# Designing a nanobody against a PPOX class F420-dependent oxidoreductase

The starting design is a 125-residue nanobody, modelled against a PPOX class F420-dependent oxidoreductase from Actinomycetota. Every structure and outcome here comes from computation, not from a binding experiment.

Target: MAISDDARTLLEQPLFASLATIGPDGHPQVTVVWLHVEGDHVVFNTAEGRAKHRNMAADPRVTILLLDPANGYRYAELRGTVAMTTEGGDAGIDALAQKYLGTDYPFQRDGEVRVQCLMSIDSEHWMG

Starting nanobody: QVQLVESGGGSVQAGGSLRLSCAASGKIYNILVSGWFRQAPGKEREGVAALLMVDGITYYADSVKGRFTVSLDNAKNTVYLQMNSLKPEDTALYYCAAYVTILDSSGRAKVEEYWGQGTQVTVSA

Predicted structure:
């Protein structure tokens, strides 16, 4: 589905987003990610071997929570599915670092493989 | 306006320890990256240690690995650098720096980079 104008307004900002993934035995894992928007996809990046990477490989359903930085009672919940690729993974983390830090990503470790995560939105819910 | 203020510098004998503090004041929404840099006389400024908040990754220059530890107290908006086993070559002016998110007048988040004024560390042989 298309991303609403209200959701785009939050997604454009350099906010910390809460990403929920489905862990082993169905237990949810929640972590903080950087994100941006490309077309109708919410885009984030991880690395091979991270718990969230393994979770999304096993079950691609994810939820993102975005709080309005000016009003903690206003937030968006985005549900969807993620497609992952290593193609363009380094460019992807650099693009996020440009948004959040104003520079290319300076913390990549030797041998680390970055994974681009493209989330298609299935539903959008608001509080406030 | 956000300000970063370093403290904890001083003179110490080789083998000694110091703990630097960097207190952030002003209205900060989030700290994205915080770190420590140093500059010795006649040398270029170099990165010493950094902490990436989004996933807790730490970075240390090879010259300080195993001797220095960076940490953050979020409740106090304070970054620390614990420096152990100090050597004369650690003598420098130490700066803290941070990329932080602040809210502009319209309530939108934006990122700004801040630097402290520096605190002198002198390690005698």
């Amino acid at each position: 589905m298309a991303i609403s104008d209200d959701a785009r307004t939050l997604l454009e900002q350099p906010l910390f987003a809460s990403l929920a993934t489905i862990g082993p035995d169905g237990h949810p894992q929640v972590t903080v990610v950087w994100l941006h928007v490309e077309g109708d996809h919410v885009v984030f990046n991880t690395a091979e071997g991270r718990a969230k990477h393994r979770n999304m490989a096993a079950d691609p359903r994810v939820t993102i929570l975005l709080l309005d930085p000016a009003n903690g009672y206003r937030y968006a919940e985005l549900r969807g599915t993620v497609a992952m690729t290593t193609e363009g993974g380094d460019a992807g983390i650099d693009a996020l670092a440009q948004k959040y830090l104003g520079t290319d990503y300076p913390f990549q470790r030797d041998g680390e493989v970055r994974v681009q995560c493209l989330m298609s939105i299935d539903s959008e819910h608001w509080m406030g | 306006q956000v300000q970063l203020v370093e403290s904890g510098g001083g003179s110490v004998q080789a083998g000694g320890s110091l703990r630097l503090s960097c207190a952030a004041s002003g209205k900060i929404y989030n700290i994205l990256v915080s770190g420590w840099f140093r500059q010795a006389p006649g040398k270029e400024r170099e990165g010493v240690a950094a902490l990436l908040m989004v996933d807790g990754i730490t970075y240390y220059a090879d010259s300080v690995k195993g001797r220095f530890t960076v940490s953050l107290d979020n409740a106090k908006n304070t970054v620390y650098l614990q420096m152990n086993s100090l050597k004369p070559e650690d003598t420098a002016l130490y700066y803290c720096a941070a990329y932080v998110t602040i809210l502009d007048s319209s309530g939108r988040a934006k990122v700004e980079e801040y630097w402290g004024q520096g605190t002198q560390v002198t390690v005698s042989a």

Numbering is sequential along each chain. In CDR1, the binder's N30 and L32 rest on target F16. In CDR2, A50, L52 and Y59 gather around target F107, V54 lies against target V32, V33 and W34, and D55 forms a salt bridge with target R50. CDR3 meets target residues 12 to 14, P69, Y100 and L101. Edits always refer to the binder, and each design is built on and compared with the best design so far.

## The CDR loops around target P14 and F16

Q: Would I31Y with K110A tighten or loosen the predicted grip on the target?

A: Neither, likely. Position 31 in CDR1 only grazes target F16, as isoleucine or tyrosine. In CDR3, alanine gives up the lysine's faint touch on target P14. Both positions look peripheral, and neither edit is kept.

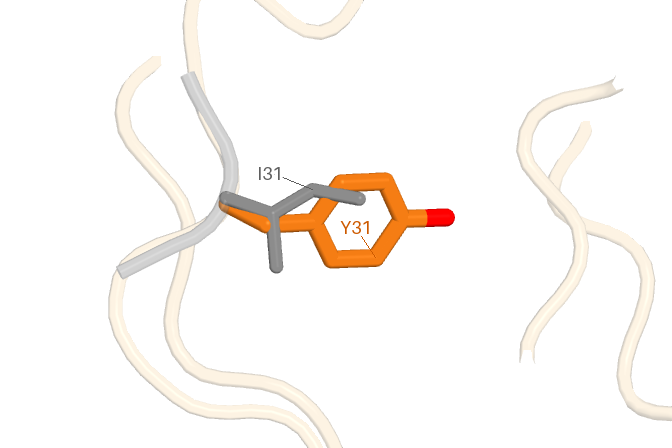
I31Y, with no target residue near enough to draw; close-ups show old side chains in gray, new ones in orange and target residues in blue. Dashes in these pictures mark polar contacts in a single prediction; the discussion ignores those that don't recur across predictions.

Q: What is the best estimate of how I31M affects binding?

A: It preserves it, by this estimate. Flexible methionine brushes target F16 just as lightly as isoleucine, again suggesting that this side chain contributes little. I31 stays.

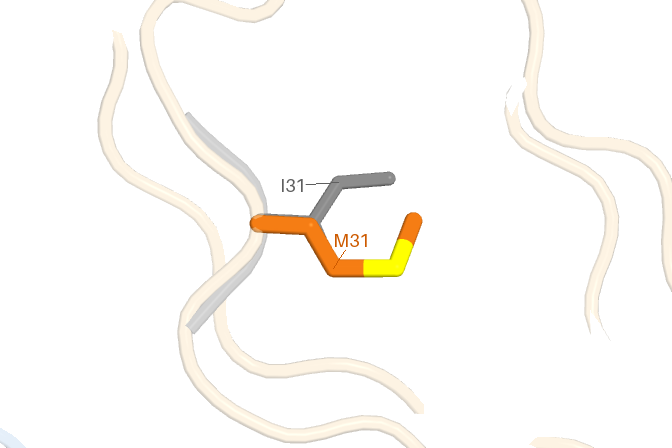
I31M, with no target residue close enough to show.

Q: Does combining A50P, Y99M, G107P and A109S sacrifice predicted binding strength?

A: Yes, a great deal. Before the edits, A50 rests on target F107 and Y99 on target L101, G107 skims target Q13, P69 and A70, and A109 makes a backbone hydrogen bond to target Q13. The variant cannot be placed reliably. Two new prolines could strain the backbone, but no single edit can be blamed, and all are dropped.

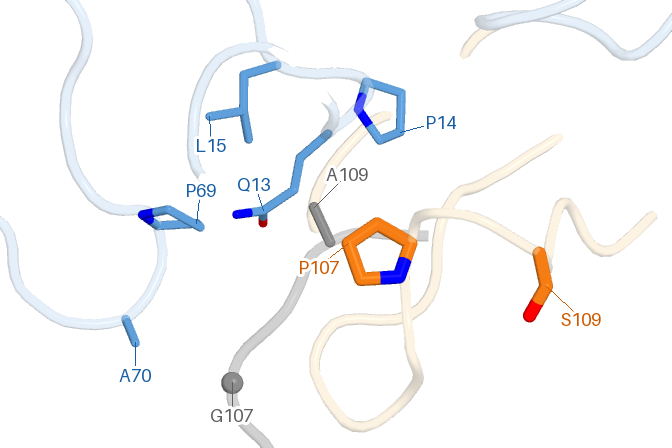
A109S and G107P, laid onto the earlier design's pose, with target Q13, P14, L15, P69 and A70.

Q: Would Y29W, I57Q, Y99L and V111I together tighten or loosen the modelled grip?

A: Loosen it. Y29 originally sits on target P69, Y99 on target L101 and V111 on target P14 and Y100, while I57 is barely engaged. The new pose is too uncertain for contacts to explain the loss, and the set is discarded.

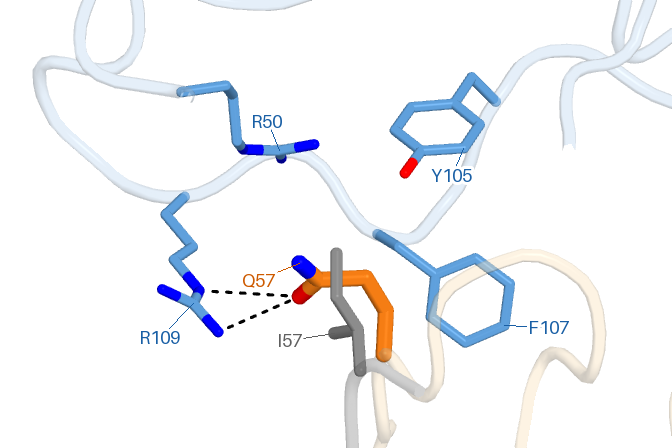
I57Q with target R50, Y105, F107 and R109.

Q: Is T101V expected to strengthen, weaken or preserve binding?

A: Preserve it, approximately. This CDR3 edit swaps a hydroxyl for a methyl, and both short side chains only graze target P14. Binder M53 picks up contact with target F16 without evident benefit. T101 stays.

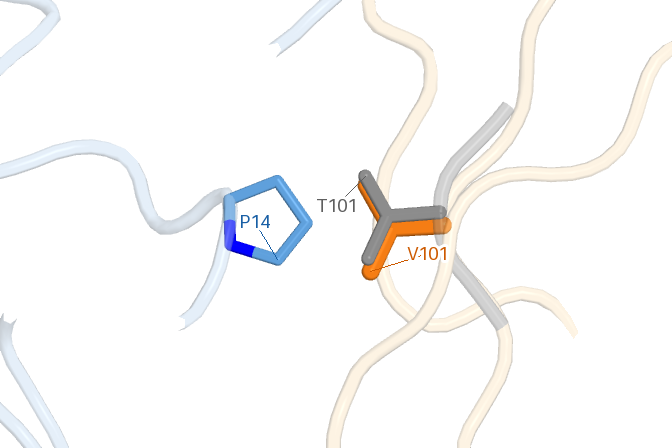
T101V beside target P14.

## The target's V32–W34 strand and the stretch around F107

Q: Does V54M with Y99K sacrifice predicted binding strength?

A: No, it improves greatly. M54 keeps valine's contacts with target V32, V33 and W34, though not F16. K99 lies against target L101 as tyrosine did, and adds a hydrogen bond to its backbone. Elsewhere, binder L52 gains target L101 and I57 gains target F107, while D55 loses its salt bridge.

Methionine may mould to the hydrophobic strand, and lysine offers a nonpolar stem with a polar tip, but this design cannot divide the credit. Both edits go forward in the new best design so far.

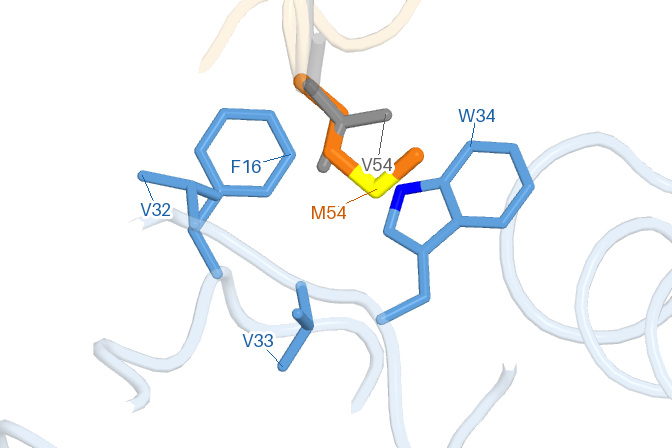
V54M with target F16, V32, V33 and W34.

Q: Would M54F with G107L tighten or loosen the predicted grip?

A: Loosen it, by a wide margin. F54 reaches target F16 and retains V33 and W34, but leaves V32. L107 settles against target A70, which glycine only skimmed. A rigid ring may fit the strand poorly, or the CDR3 loop may need glycine's freedom. Neither edit is kept.

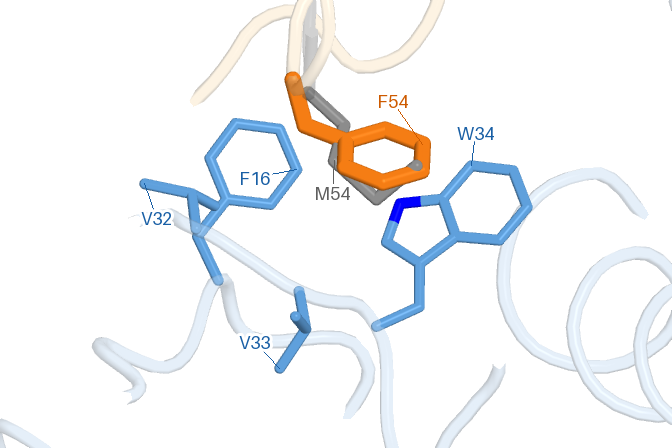
M54F with target F16, V32, V33 and W34.

Q: What is the best estimate of how I57R affects binding?

A: It strengthens it, by this estimate. Isoleucine simply leans on target F107. Arginine keeps that contact, hydrogen-bonds to the same residue's backbone, lies along target R109 and forms a salt bridge with target E112. These gains apparently outweigh the nearby positive charges of target R50, R109 and R114. I57R joins the best design so far.

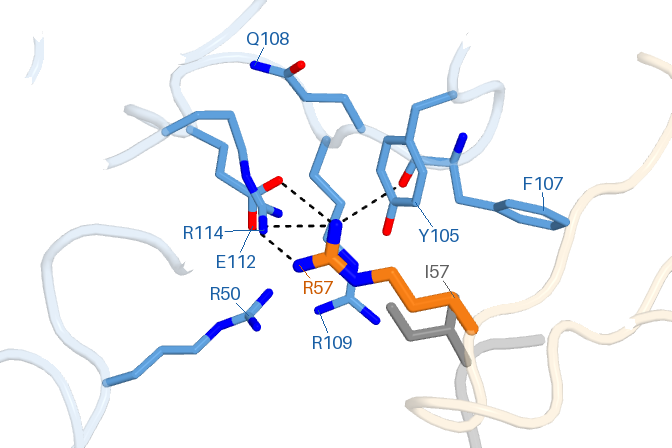
I57R with target R50, Y105, F107, Q108, R109, E112 and R114.

## CDR3 and the target's Y100–L101 helix

Q: Does L103P with V111K sacrifice predicted binding strength?

A: No, it is roughly preserved. Proline gives up leucine's contact with target P69. Lysine trades valine's contact with target P14 for one with target Y100, and hydrogen-bonds to the backbone of target Q98 and K99. Binder M53 also meets target F16. Gains and losses may cancel, and the pair is set aside.

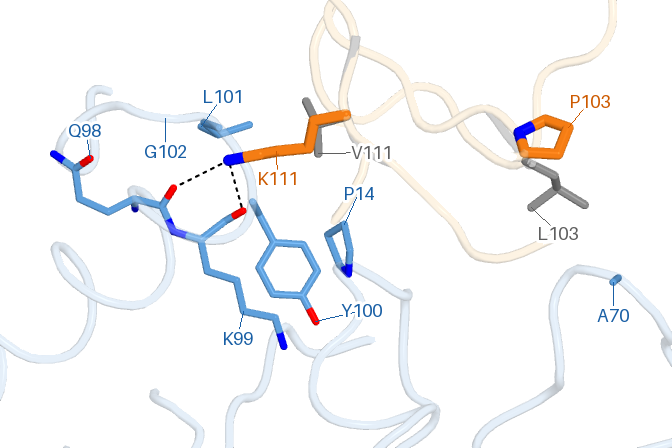
V111K and L103P with target P14, A70, Q98, K99, Y100, L101 and G102.

Q: Would K99S tighten or loosen the modelled grip?

A: Loosen it. Serine hardly reaches target L101, so lysine's packing and its hydrogen bond to that backbone both disappear. Binder L52 also loses target L101. This lone edit suggests that reach matters here, and K99 stays.

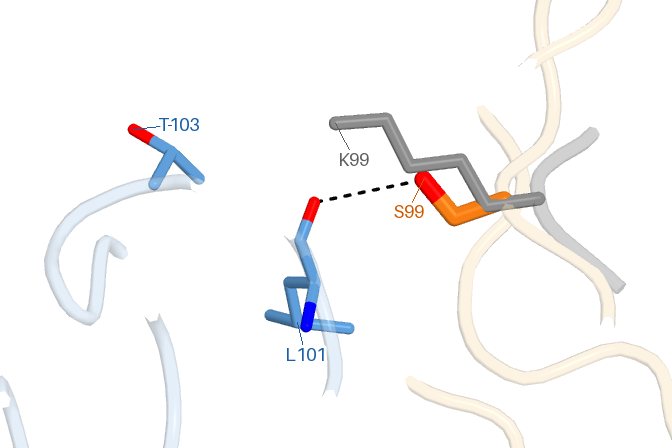
K99S with target L101 and T103.

## From the target's R50 and R114 to its P14 loop

Q: Are N30G, S34A, D55E and T101R together expected to strengthen, weaken or preserve binding?

A: Strengthen it. E55 keeps aspartate's hydrogen bond to target Y105 and forms salt bridges with target R50 and R114, despite lying near acidic target E112. Where threonine only grazed target P14, R101 hydrogen-bonds to its backbone and lies across P14 and F16. G30 has less contact with target F16 than asparagine, and position 34 makes no consistent contact either way.

Elsewhere, binder L32 gains target L101, L52 trades target W34 for P106, and R108 pairs with target E12, while Y29 leaves target P69 and V33 leaves target F107. The longer reach at 55 and 101 plausibly helps, though no edit is isolated. All four enter the best design so far.

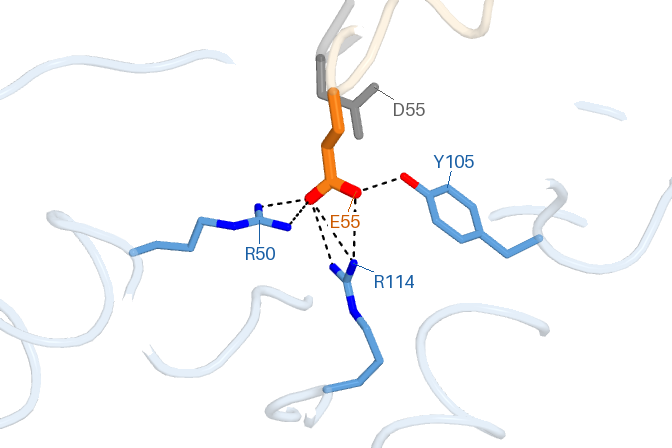
D55E with target R50, Y105 and R114.

Q: Does K99F sacrifice predicted binding strength?

A: Yes, severely. Phenylalanine still rests on target L101 but cannot hydrogen-bond to its backbone. Binder L52 loses target Y105 and P106, and R57 loses its hydrogen bond to target F107. New contacts from binder V33 and F37 to target F107, and from M54 to target F16, do not compensate. Taken with serine, this suggests the site wants both length and a hydrogen-bond donor. K99 stays.

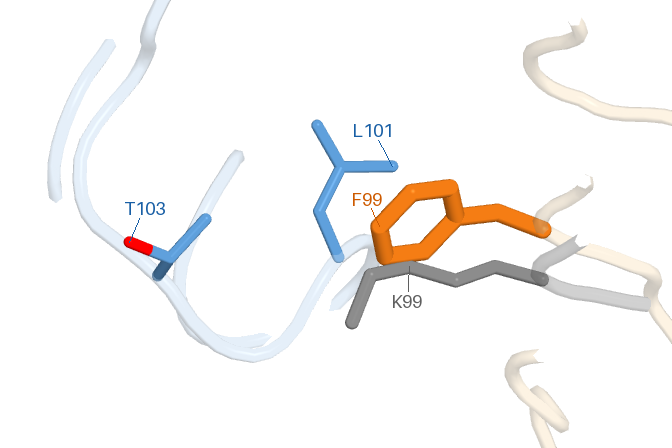
K99F with target L101 and T103.

Q: Would L52I, R57S, R101H and V111P together tighten or loosen the predicted grip?

A: Loosen it sharply. The edits replace L52 on target Y105, P106 and F107, both arginines that bond to the target's backbone, and V111 on target P14. No dependable pose emerges, so the cause stays unresolved. None is kept.

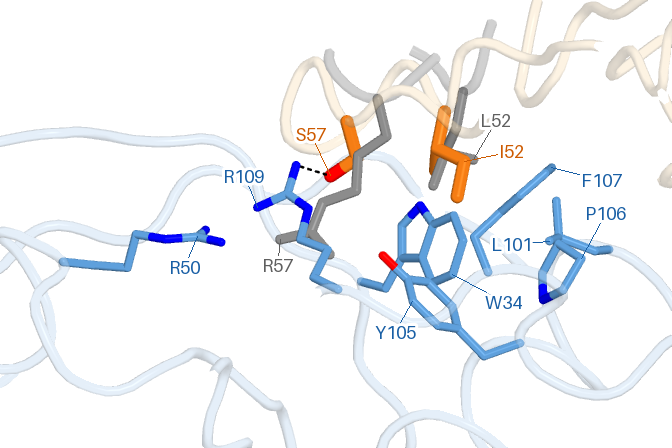
R57S and L52I with target W34, R50, L101, Y105, P106, F107 and R109.

Q: What is the best estimate of how R101W affects binding?

A: It weakens it greatly, by this estimate. Tryptophan retains the hydrogen bond to target P14's backbone and the contact with target F16, but packs against target P69 instead of P14. Binder L52 loses target P106, and L103 loses target A70. The bond alone is evidently not enough, and the bulky ring may displace neighbouring contacts. R101 stays.

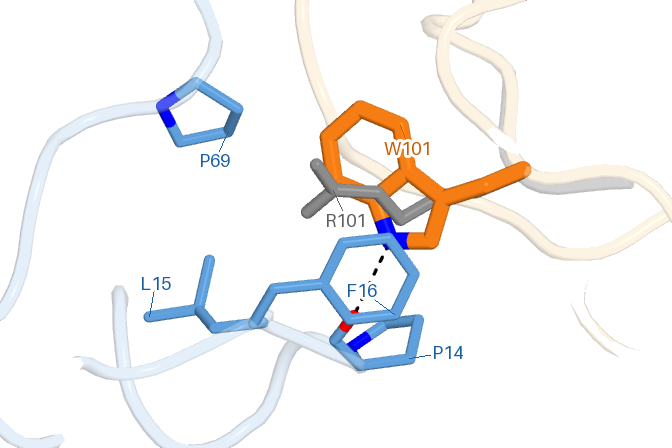
R101W with target P14, L15, F16 and P69.

Q: Does R108S sacrifice predicted binding strength?

A: No, it is about the same. Serine loses this CDR3 arginine's salt bridge with target E12 and only brushes target Q13, where arginine packed. The bridge seems to add little, perhaps because water competes for both charges. The edit is not adopted.

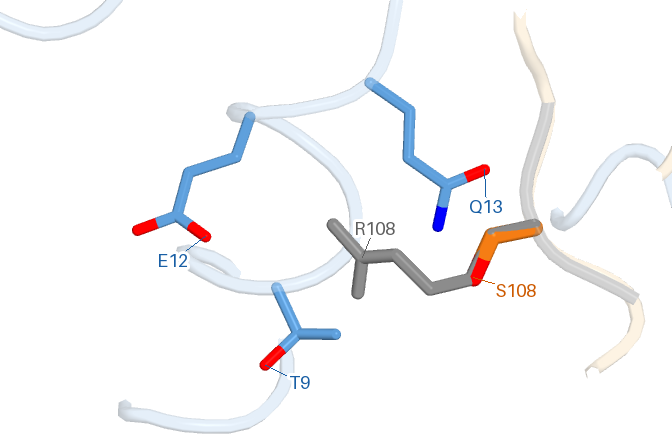
R108S with target T9, E12 and Q13.

## What this target wants from a binder

The best design overall carries N30G, S34A, V54M, D55E, I57R, Y99K and T101R. It is predicted to bind far better than the start, with a confidently modelled interface.

Final nanobody: QVQLVESGGGSVQAGGSLRLSCAASGKIYGILVAGWFRQAPGKEREGVAALLMMEGRTYYADSVKGRFTVSLDNAKNTVYLQMNSLKPEDTALYYCAAKVRILDSSGRAKVEEYWGQGTQVTVSA

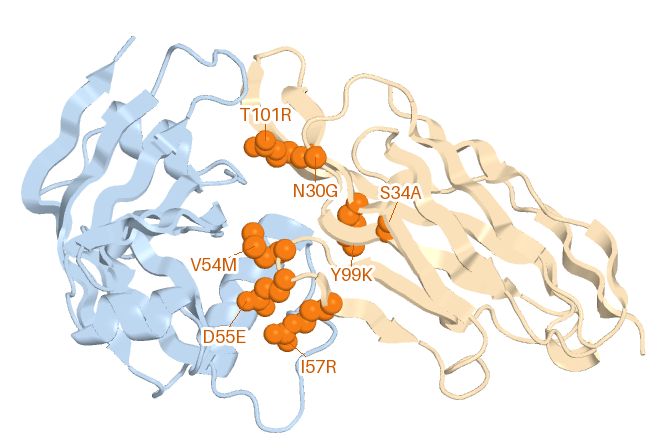
The final complex, with the target pale blue, the binder pale orange and side chains that differ from the start as orange spheres.

The predictions favor a hydrophobic base, with binder L32 and V33 on target L101, A50, L52 and Y59 around target F107, and M54 along the target's V32–W34 strand.

Around that base, they favor long, flexible side chains with polar tips. Binder R57, K99 and R101 each pack on a target residue and hydrogen-bond to its backbone, at F107, L101 and P14 respectively. These three have the clearest support from single edits. Binder E55 complements target R50 and R114, although it arrived in a group, as M54 did.

Binder positions 31, 108 and 110 appear tolerant. The predictions argue against serine or phenylalanine at 99 and tryptophan at 101. Replacing G107, or introducing prolines at 50 or 111, also deserves caution, though these changes fared poorly only alongside other edits.